Swaps in a minibinder directed at the thioesterase YigI

A helical tryptophan is the most distinctive residue of this site on YigI, a medium/long-chain acyl-CoA thioesterase from Planctomycetota. A strand and several charged loop residues complete the surface addressed by a 94-residue minibinder. All structures, and every verdict on whether a change strengthened, weakened or preserved binding, came from computation rather than measurement.

Target sequence: MRIYDFLGIRVDSAGGRKARLRLPWRPELTQPLGYVHGGIIATLADAAAGWALFPEVERAEGCTTLQMQVNFLAPVVKTDMVAVAKIVRLGRTTALMDVEVKTGRTLCAKALVTYHIKR

Starting binder: SREERERVIKEYFAKLLRKVGVEFEVKFLPDYPDNVVVAQPLEKKISDAQVRRAKSLVKEKGFDVFAKYVKTPEGEFVWVVIVGVTLEAVERAL

Structure prediction before any mutation:
């Protein structure tokens, strides 16, 4: 089972150094207090960063996350999440993406994600 | 149903991409979200021009598209075309 299918992550758009992904809320995504687990939010942010990068590196052998820093700014309760990622810097072997995760109008996480680009 | 929707989408893109002059196998893969399809040419060597034409045909129909140059399990490098599909976009195109 792959993480996208397991979690229900969907790609709304990708291209132009940006990506928009969504994750519909499910009770299985929650921790005991009823909030979506921070790790789930981080997984969505990482996926969004990857999809912002993939169209820009068509001949790369692969891309892997090197580092991710996530600030959790608001709890997510029984609501869908949308992540928007943008490339901040695209080098030959590394890329930096900025990701905002929102539920409705509320910014619930902000991330910086660095990928290694295997050429 | 999901199975019927996937069959329709696969048939649509296989037919569209035949215009490239190369047959493509269109698949939903577990490594990708359920609204993303991967079109793989049956011939292992297609040109950059053929890749560009494939992307252009798909983009003209209103879908997000890009290509990847990937290593097969047999160790060969081939182009694949990756298409983002929403139910609304497919219904509009069909």
């Amino acid at each position: 089972m792959r993480i996208y299918d397991f979690l229900g992550i969907r790609v709304d758009s990708a291209g132009g150094r940006k990506a928009r992904l969504r994750l519909p809320w499910r009770p299985e995504l929650t921790q005991p207090l009823g909030y979506v687990h921070g790790g789930i939010i981080a997984t969505l942010a990482d996926a969004a960063a990857g999809w912002a990068l993939f169209p820009e590196v068509e001949r790369a052998e692969g891309c892997t996350t090197l580092q991710m820093q996530v600030n959790f700014l608001a709890p997510v309760v029984k609501t869908d999440m949308v992540a928007v990622a943008k490339i901040v810097r695209l080098g030959r072997t590394t890329a930096l993406m900025d990701v905002e995760v929102k539920t409705g109008r509320t910014l619930c996480a902000k991330a910086l994600v660095t990928y290694h680009i295997k050429r | 149903s999901r199975e019927e929707r996937e069959r329709v989408i696969k048939e649509y893109f296989a037919k569209l991409l035949r215009k490239v002059g190369v047959e493509f196998e269109v698949k939903f893969l577990p490594d990708y979200p359920d609204n993303v399809v991967v079109a793989q040419p049956l011939e292992k060597k297609i040109s950059d021009a053929q890749v560009r034409r494939a992307k252009s045909l798909v983009k003209e129909k209103g879908f997000d598209v890009f290509a990847k140059y990937v290593k097969t399990p047999e160790g060969e490098f081939v182009w694949v075309v990756i298409v983002g599909v929403t139910l609304e976009a497919v219904e509009r195109a069909l």

Each mutant was built on the running best, initially the starting binder, and compared with it. All swaps were in the binder.

(1) D48N altered a residue in the binder's second helix that formed a salt bridge with target Arg59. In predicted binding, the advantage went to the running best. The mutant could not be placed on the target with confidence. Asparagine keeps the shape of aspartate without its charge, so the starting design may have relied on that ion pair.

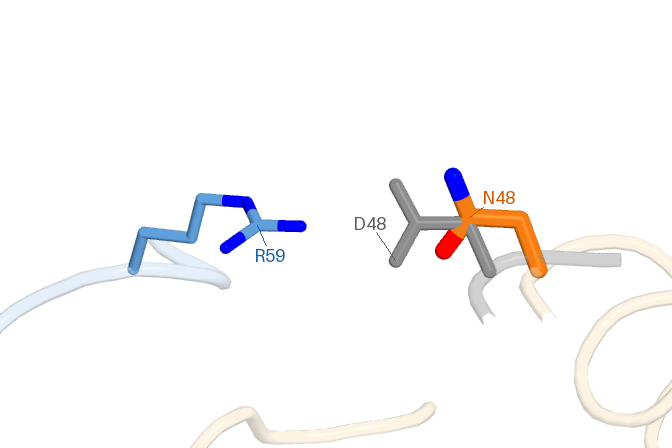
D48N beside target Arg59, with the old side chain in gray, the new one in orange and the target in blue. Only one of the repeated predictions is pictured each time, with dashes for its possible hydrogen bonds; the text counts only contacts that most of the models share.

(2) A67H replaced an alanine in the binder's third strand whose backbone hydrogen-bonded to target Glu58. With this swap, the complex was predicted to be far more stable, and the mutant became the running best. His67 both hydrogen-bonded to and packed against target Glu58, probably because its ring offered a donor and a surface that a methyl group could not. Binder Tyr69 also came to rest on that glutamate, while the salt bridges from binder Asp48 and Lys55 to target Arg59 and Glu58 disappeared. Those ion pairs were apparently dispensable in the new arrangement.

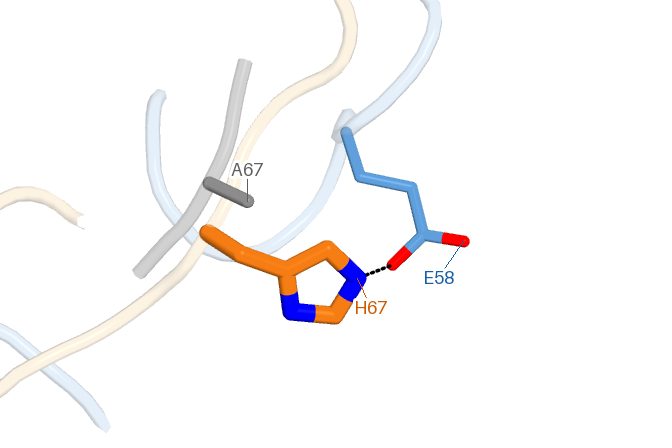
A67H beside target Glu58.

(3) P30E+P33I+Y69K changed two loop prolines and a strand tyrosine. Binder Pro30 had shared a backbone hydrogen bond with target Arg2, Pro33 had packed against target Tyr4, Val11 and Trp51, and Tyr69 had lain against target Glu58 and Arg59. The computed effect on binding was strongly detrimental. Glu30 only grazed target Arg2, and Ile33 lost target Val11. Lys69 formed a salt bridge with target Glu58, but binder His67 lost its hold on that residue. A loosened loop or competition for the glutamate could have been responsible.

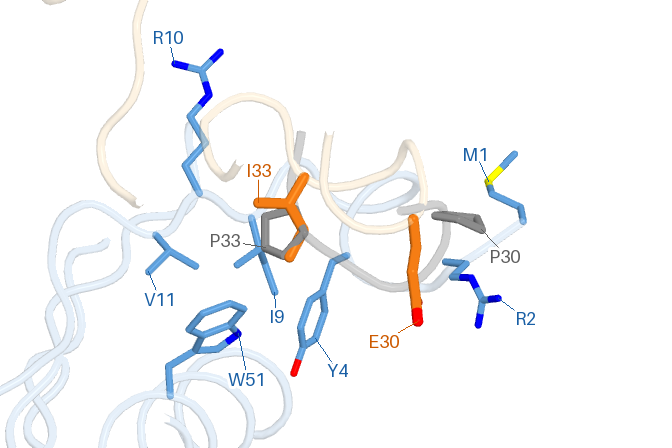
P30E and P33I, with target residues including Arg2, Tyr4, Val11 and Trp51.

(4) D31E lengthened a binder loop residue that formed a salt bridge with target Arg2. With the swap applied, predicted binding was roughly maintained, and the running best was kept. Glu31 merely brushed target Arg2 and Tyr4. The lost salt bridge presumably contributed little, as is common for exposed ion pairs.

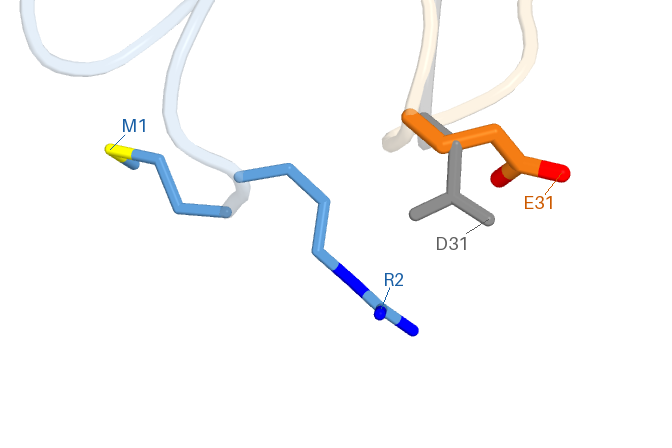
D31E near target Met1 and Arg2.

(5) N35S+V36A+E76F involved binder Asn35, which lay against target Arg10 and Val11 and hydrogen-bonded to the latter's backbone; Val36, which packed against target Val11 and Trp51; and Glu76, which paired with target Arg59. Predicted binding was down relative to the running best. Ser35 preserved the asparagine's contacts, but Ala36 hardly reached target Trp51 and Phe76 hardly reached target Arg59. Binder Pro33 also left its hydrophobic partners. Thinner packing and the missing salt bridge were both plausible causes.

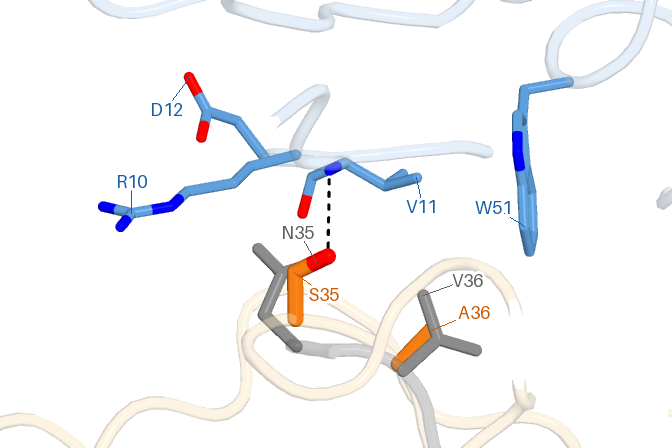
N35S and V36A, with target Arg10, Val11, Asp12 and Trp51.

(6) D64L replaced a binder loop aspartate that rested on target Ser13 and hydrogen-bonded to the backbone of target Ala14. The binding prediction favored the running best by a wide margin. Leu64 still touched target Ser13 but made no hydrogen bond, and binder Val83 lost contact with target Ser13 and Trp51. A nonpolar side chain probably left the target backbone without a partner and disturbed the adjacent packing.

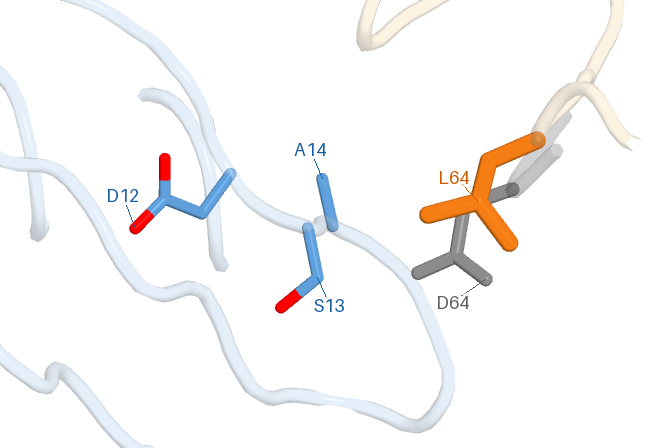
D64L beside target Asp12, Ser13 and Ala14.

(7) N35R+K68R+V83W enlarged binder Asn35, which sat against target Arg10 and Val11; Lys68, which packed against target Glu58; and Val83, which touched target Val11, Ser13 and Trp51. The resulting complex was expected to be much less stable. No reliable binding mode emerged, so there were no new contacts to interpret. An arginine beside target Arg10 may have been repelled, or a tryptophan may have been too large for the valine's place.

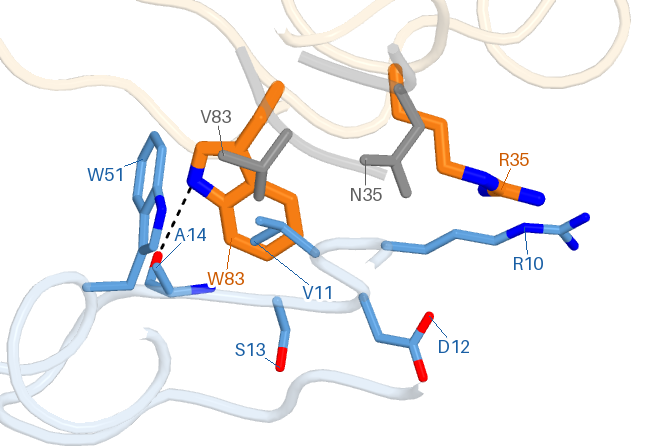
N35R and V83W, with target Arg10 through Ala14 and Trp51.

(8) V83F changed only the binder loop valine that touched target Val11, Ser13 and Trp51. Its modelled effect on binding was highly unfavorable. Again, the position of the binder on the target was uncertain. An aromatic ring here was thus enough to upset the model, most likely because there was little room against the target strand.

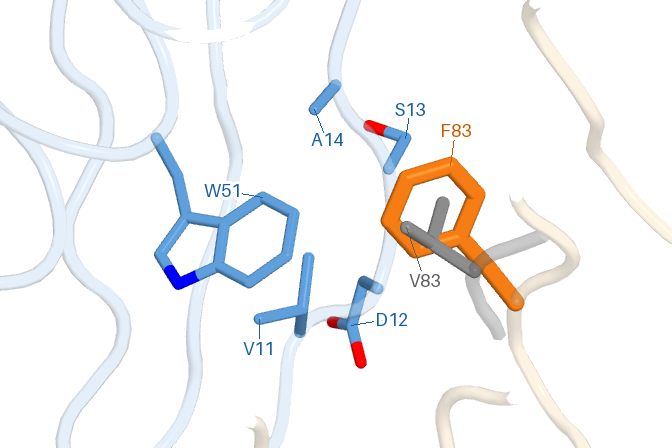
V83F, with target Val11 through Ala14 and Trp51.

(9) P30V+D34N+N35Y altered the binder loop at Pro30, backbone-bonded to target Arg2; Asp34, paired with target Arg10 but close to the like charge of target Asp5; and Asn35, bonded to the backbone of target Val11. With these swaps, binding was predicted to be greatly reduced. Val30 lay against target Met1 and Tyr4, Asn34 touched target Arg10 without a salt bridge, and Tyr35 found no lasting partner. Any relief of charge repulsion seemed outweighed by the loss of the loop's polar anchors.

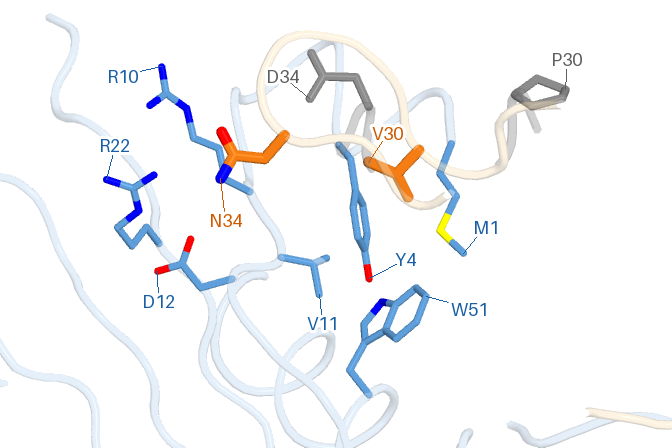
P30V and D34N, with the old binder laid onto the new pose and target residues including Met1, Tyr4, Arg10 and Val11.

(10) D64E extended the binder aspartate that contacted target Ser13 and the backbone of target Ala14. Computed binding fell below that of the running best. Glu64 retained both interactions, yet binder Val83 lost target Trp51, and binder Lys68 moved from target Glu58 to the backbone of target Phe54 and Val57. The extra methylene may have nudged the binder out of position, suggesting that length mattered here as well as polarity.

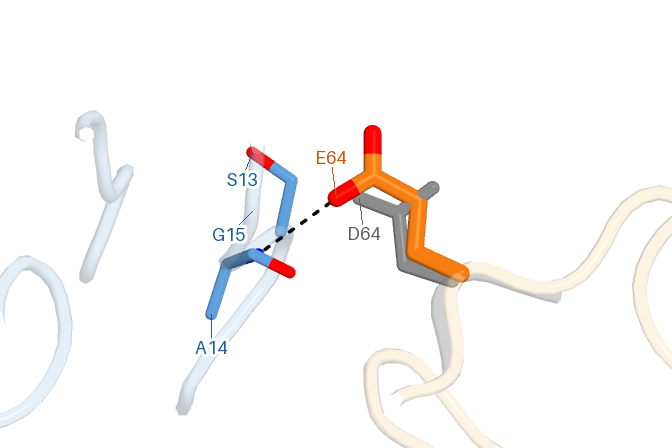
D64E beside target Ser13, Ala14 and Gly15.

(11) D34Y+F66Y+V81T affected binder Asp34, the salt-bridge partner of target Arg10; Phe66, which packed against target Trp51, Phe54 and Pro55; and Val81, which only skimmed target Trp51. In predicted binding, the running best held a large advantage. Tyr34 hydrogen-bonded to and packed against target Arg10, Tyr66 kept the phenylalanine's partners, and Thr81 packed against target Trp51. The missing charge or the new hydroxyl groups in a nonpolar patch may have been costly, though the contacts did not explain so large a decline.

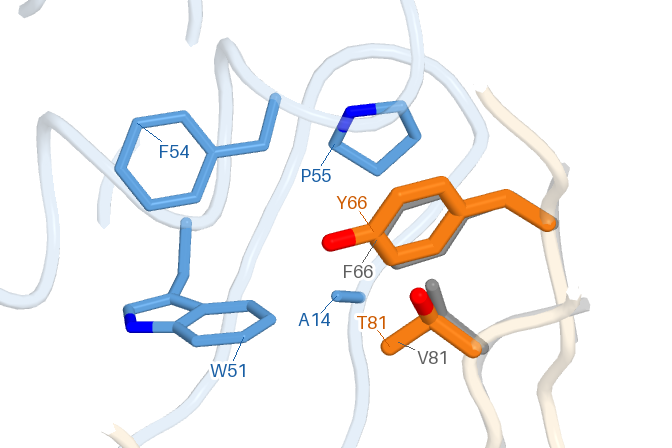
F66Y and V81T, with target Ala14, Trp51, Phe54 and Pro55.

(12) Y69W enlarged the binder tyrosine that packed against target Glu58 and Arg59 and shared a backbone hydrogen bond with the former. The complex was predicted to be about as stable as before, so the swap was not carried forward. Trp69 kept the backbone bond and the contact with target Arg59 but no longer packed against target Glu58. The larger ring apparently fitted without adding anything useful.

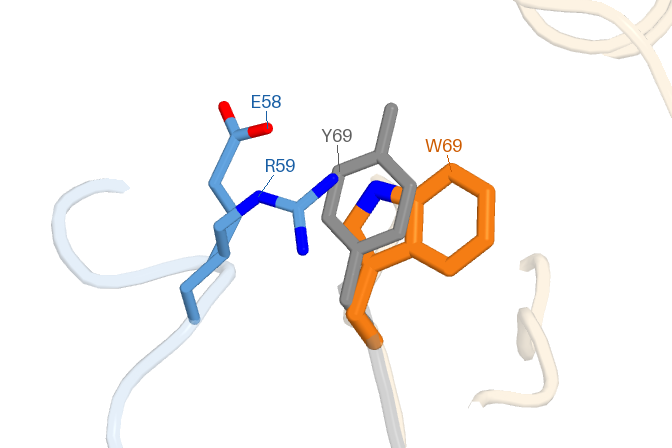
Y69W beside target Glu58 and Arg59.

(13) Y32F+D64N+V83T changed binder Tyr32, which packed against target Trp51; Asp64, which contacted target Ser13 and Ala14; and Val83, which touched target Val11, Ser13 and Trp51. The predicted effect on binding was favorable, and this mutant became the running best. Phe32 packed against target Tyr4, Ile9, Val11 and Trp51, largely the patch vacated by binder Pro33, which moved to target Asp5. Asn64 preserved the aspartate's contacts, and Thr83 stayed on target Val11 while hydrogen-bonding to the backbone of target Asp12. Better burial of a hydroxyl-free ring and the new hydrogen bond may both have helped, but no swap was tested alone.

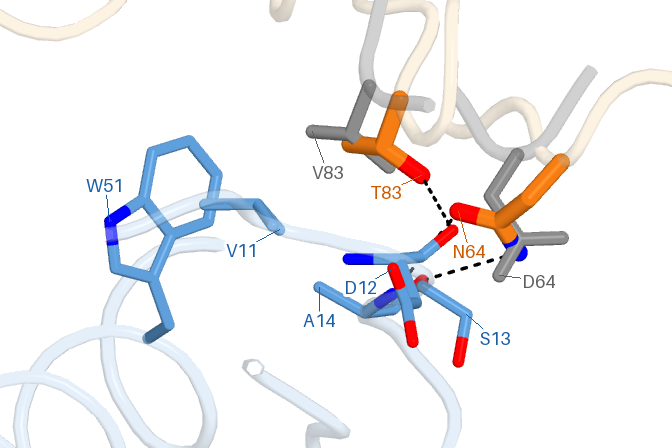
D64N and V83T, with target Val11 through Ala14 and Trp51.

(14) P33G+N35D+T83I replaced binder Pro33, now against target Asp5, and Asn35 and Thr83, which hydrogen-bonded to the backbone of target Val11 and Asp12, respectively. With these swaps applied, binding was expected to be sharply reduced. The model gave no trustworthy placement. Glycine could have made the loop too flexible, and neither aspartate nor isoleucine offered the side-chain hydrogen-bond donor of the residue it replaced.

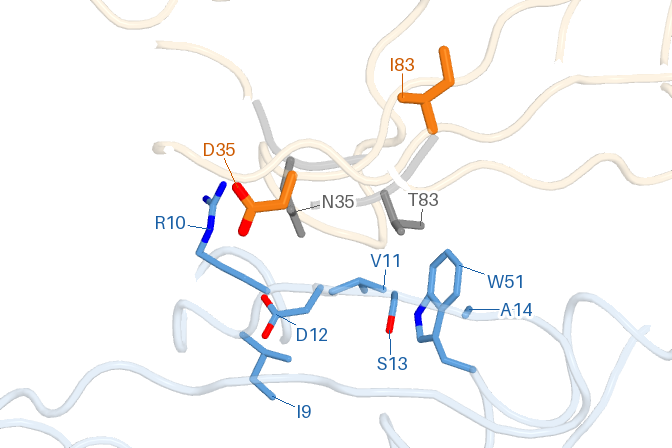
N35D and T83I, with the mutant laid onto the earlier design's pose and target Ile9 through Ala14 and Trp51 drawn.

(15) R2E+N35H+Y69F involved Arg2 in the binder's first helix, paired with target Asp5; binder Asn35, against target Arg10 and Val11; and binder Tyr69, backbone-bonded to target Glu58. Modelled binding was far down against the running best. Glu2 had no persistent contact, whereas His35 kept the asparagine's interactions and Phe69 added contacts with target Glu58 and Arg59. Binder Phe32 lost target Ile9, and binder Asp34 lost its backbone bond to target Arg10. Charge reversal near target Asp5 was a plausible but unisolated cause.

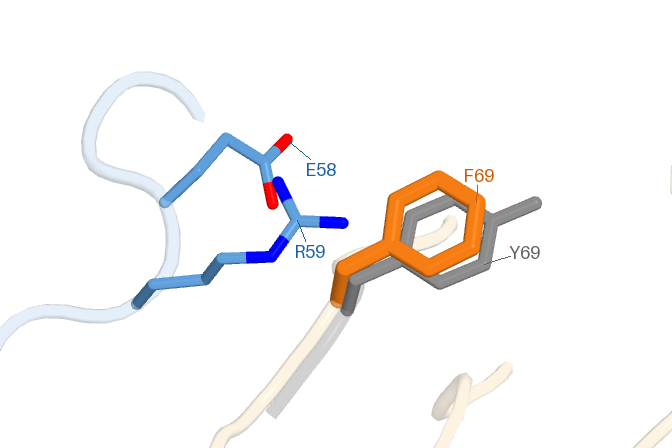
Y69F beside target Glu58 and Arg59.

(16) R2G+P30F+D34I replaced binder Arg2 and Asp34, the salt-bridge partners of target Asp5 and Arg10, along with binder Pro30, which rested on target Arg2. The running best was far ahead in predicted binding. Gly2 made no stable contact, Phe30 lay against target Met1 and Arg2, and Ile34 touched target Asp5 and Arg10. Binder Asp31 also lost its salt bridge to target Arg2. Nonpolar packing was probably a poor substitute for ion pairs on this charged surface.

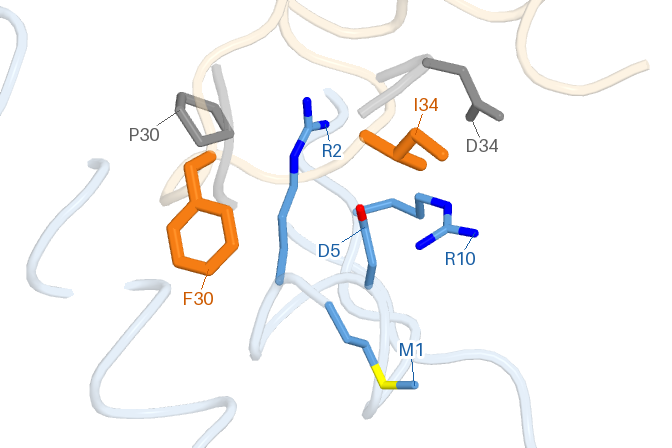
P30F and D34I, with the old binder laid onto the new pose and target Met1, Arg2, Asp5 and Arg10 drawn.

(17) F66W enlarged the binder phenylalanine that packed against target Ala14, Trp51, Phe54 and Pro55. With this swap, the complex was predicted to be less stable. Trp66 lost target Phe54, while binder Tyr69 lost its bond to target Glu58 and binder Glu76 its packing against target Arg59. The bulkier ring may have pushed this side of the binder away from the target loop.

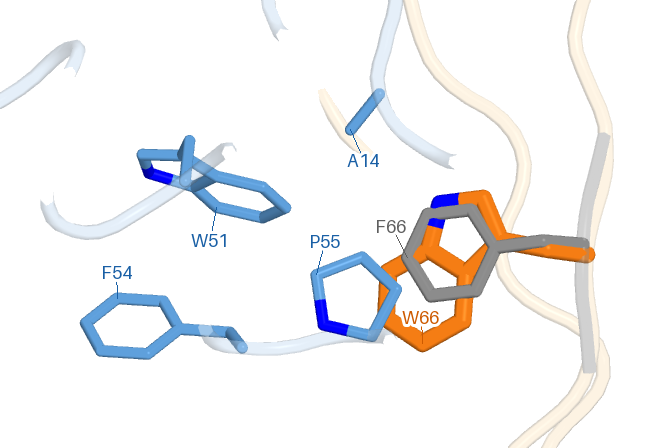
F66W, with target Ala14, Trp51, Phe54 and Pro55.

The best design overall was mutant 13, carrying Y32F+D64N+A67H+V83T. It was predicted to bind far better than the starting binder, with a confidently modelled interface.

Final binder: SREERERVIKEYFAKLLRKVGVEFEVKFLPDFPDNVVVAQPLEKKISDAQVRRAKSLVKEKGFNVFHKYVKTPEGEFVWVVITGVTLEAVERAL

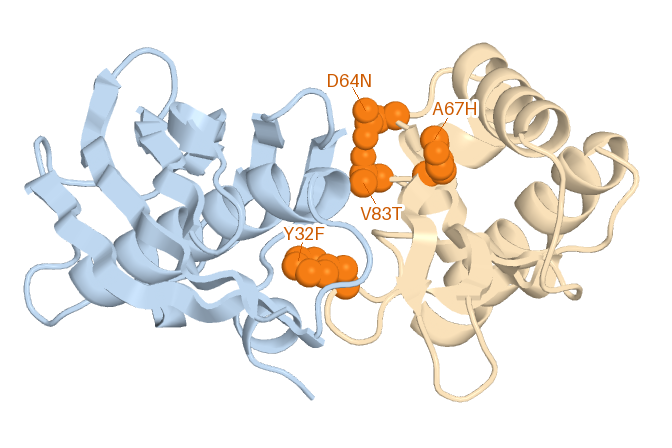
The final complex, with the target in pale blue, the binder in pale orange and the side chains that differ from the start as orange spheres.

The predictions favored a hydrophobic core around target Trp51, supplied by binder Leu29, Phe32, Val36 and Phe66, with phenylalanine preferred over tryptophan at position 66. Along the target strand from Arg10 to Ala14, they favored compact polar side chains able to hydrogen-bond to the backbone, as with binder Asn35, Asn64 and Thr83. Leucine or glutamate at binder position 64 and aromatic rings at 83 were residues to avoid.

Around this core, the favored design matched the target's charges, with binder Arg2 opposite target Asp5, Asp34 opposite target Arg10 and Glu76 opposite target Arg59. Mutants that replaced these residues or the loop prolines all had weaker predicted binding, although each carried several swaps. Binder position 31 tolerated either acid, and position 69 either tyrosine or tryptophan. Histidine at binder position 67 gave the only large predicted gain from a single swap, although its contact with target Glu58 was not evident in the final model, where the backbone of binder Tyr69 held that residue.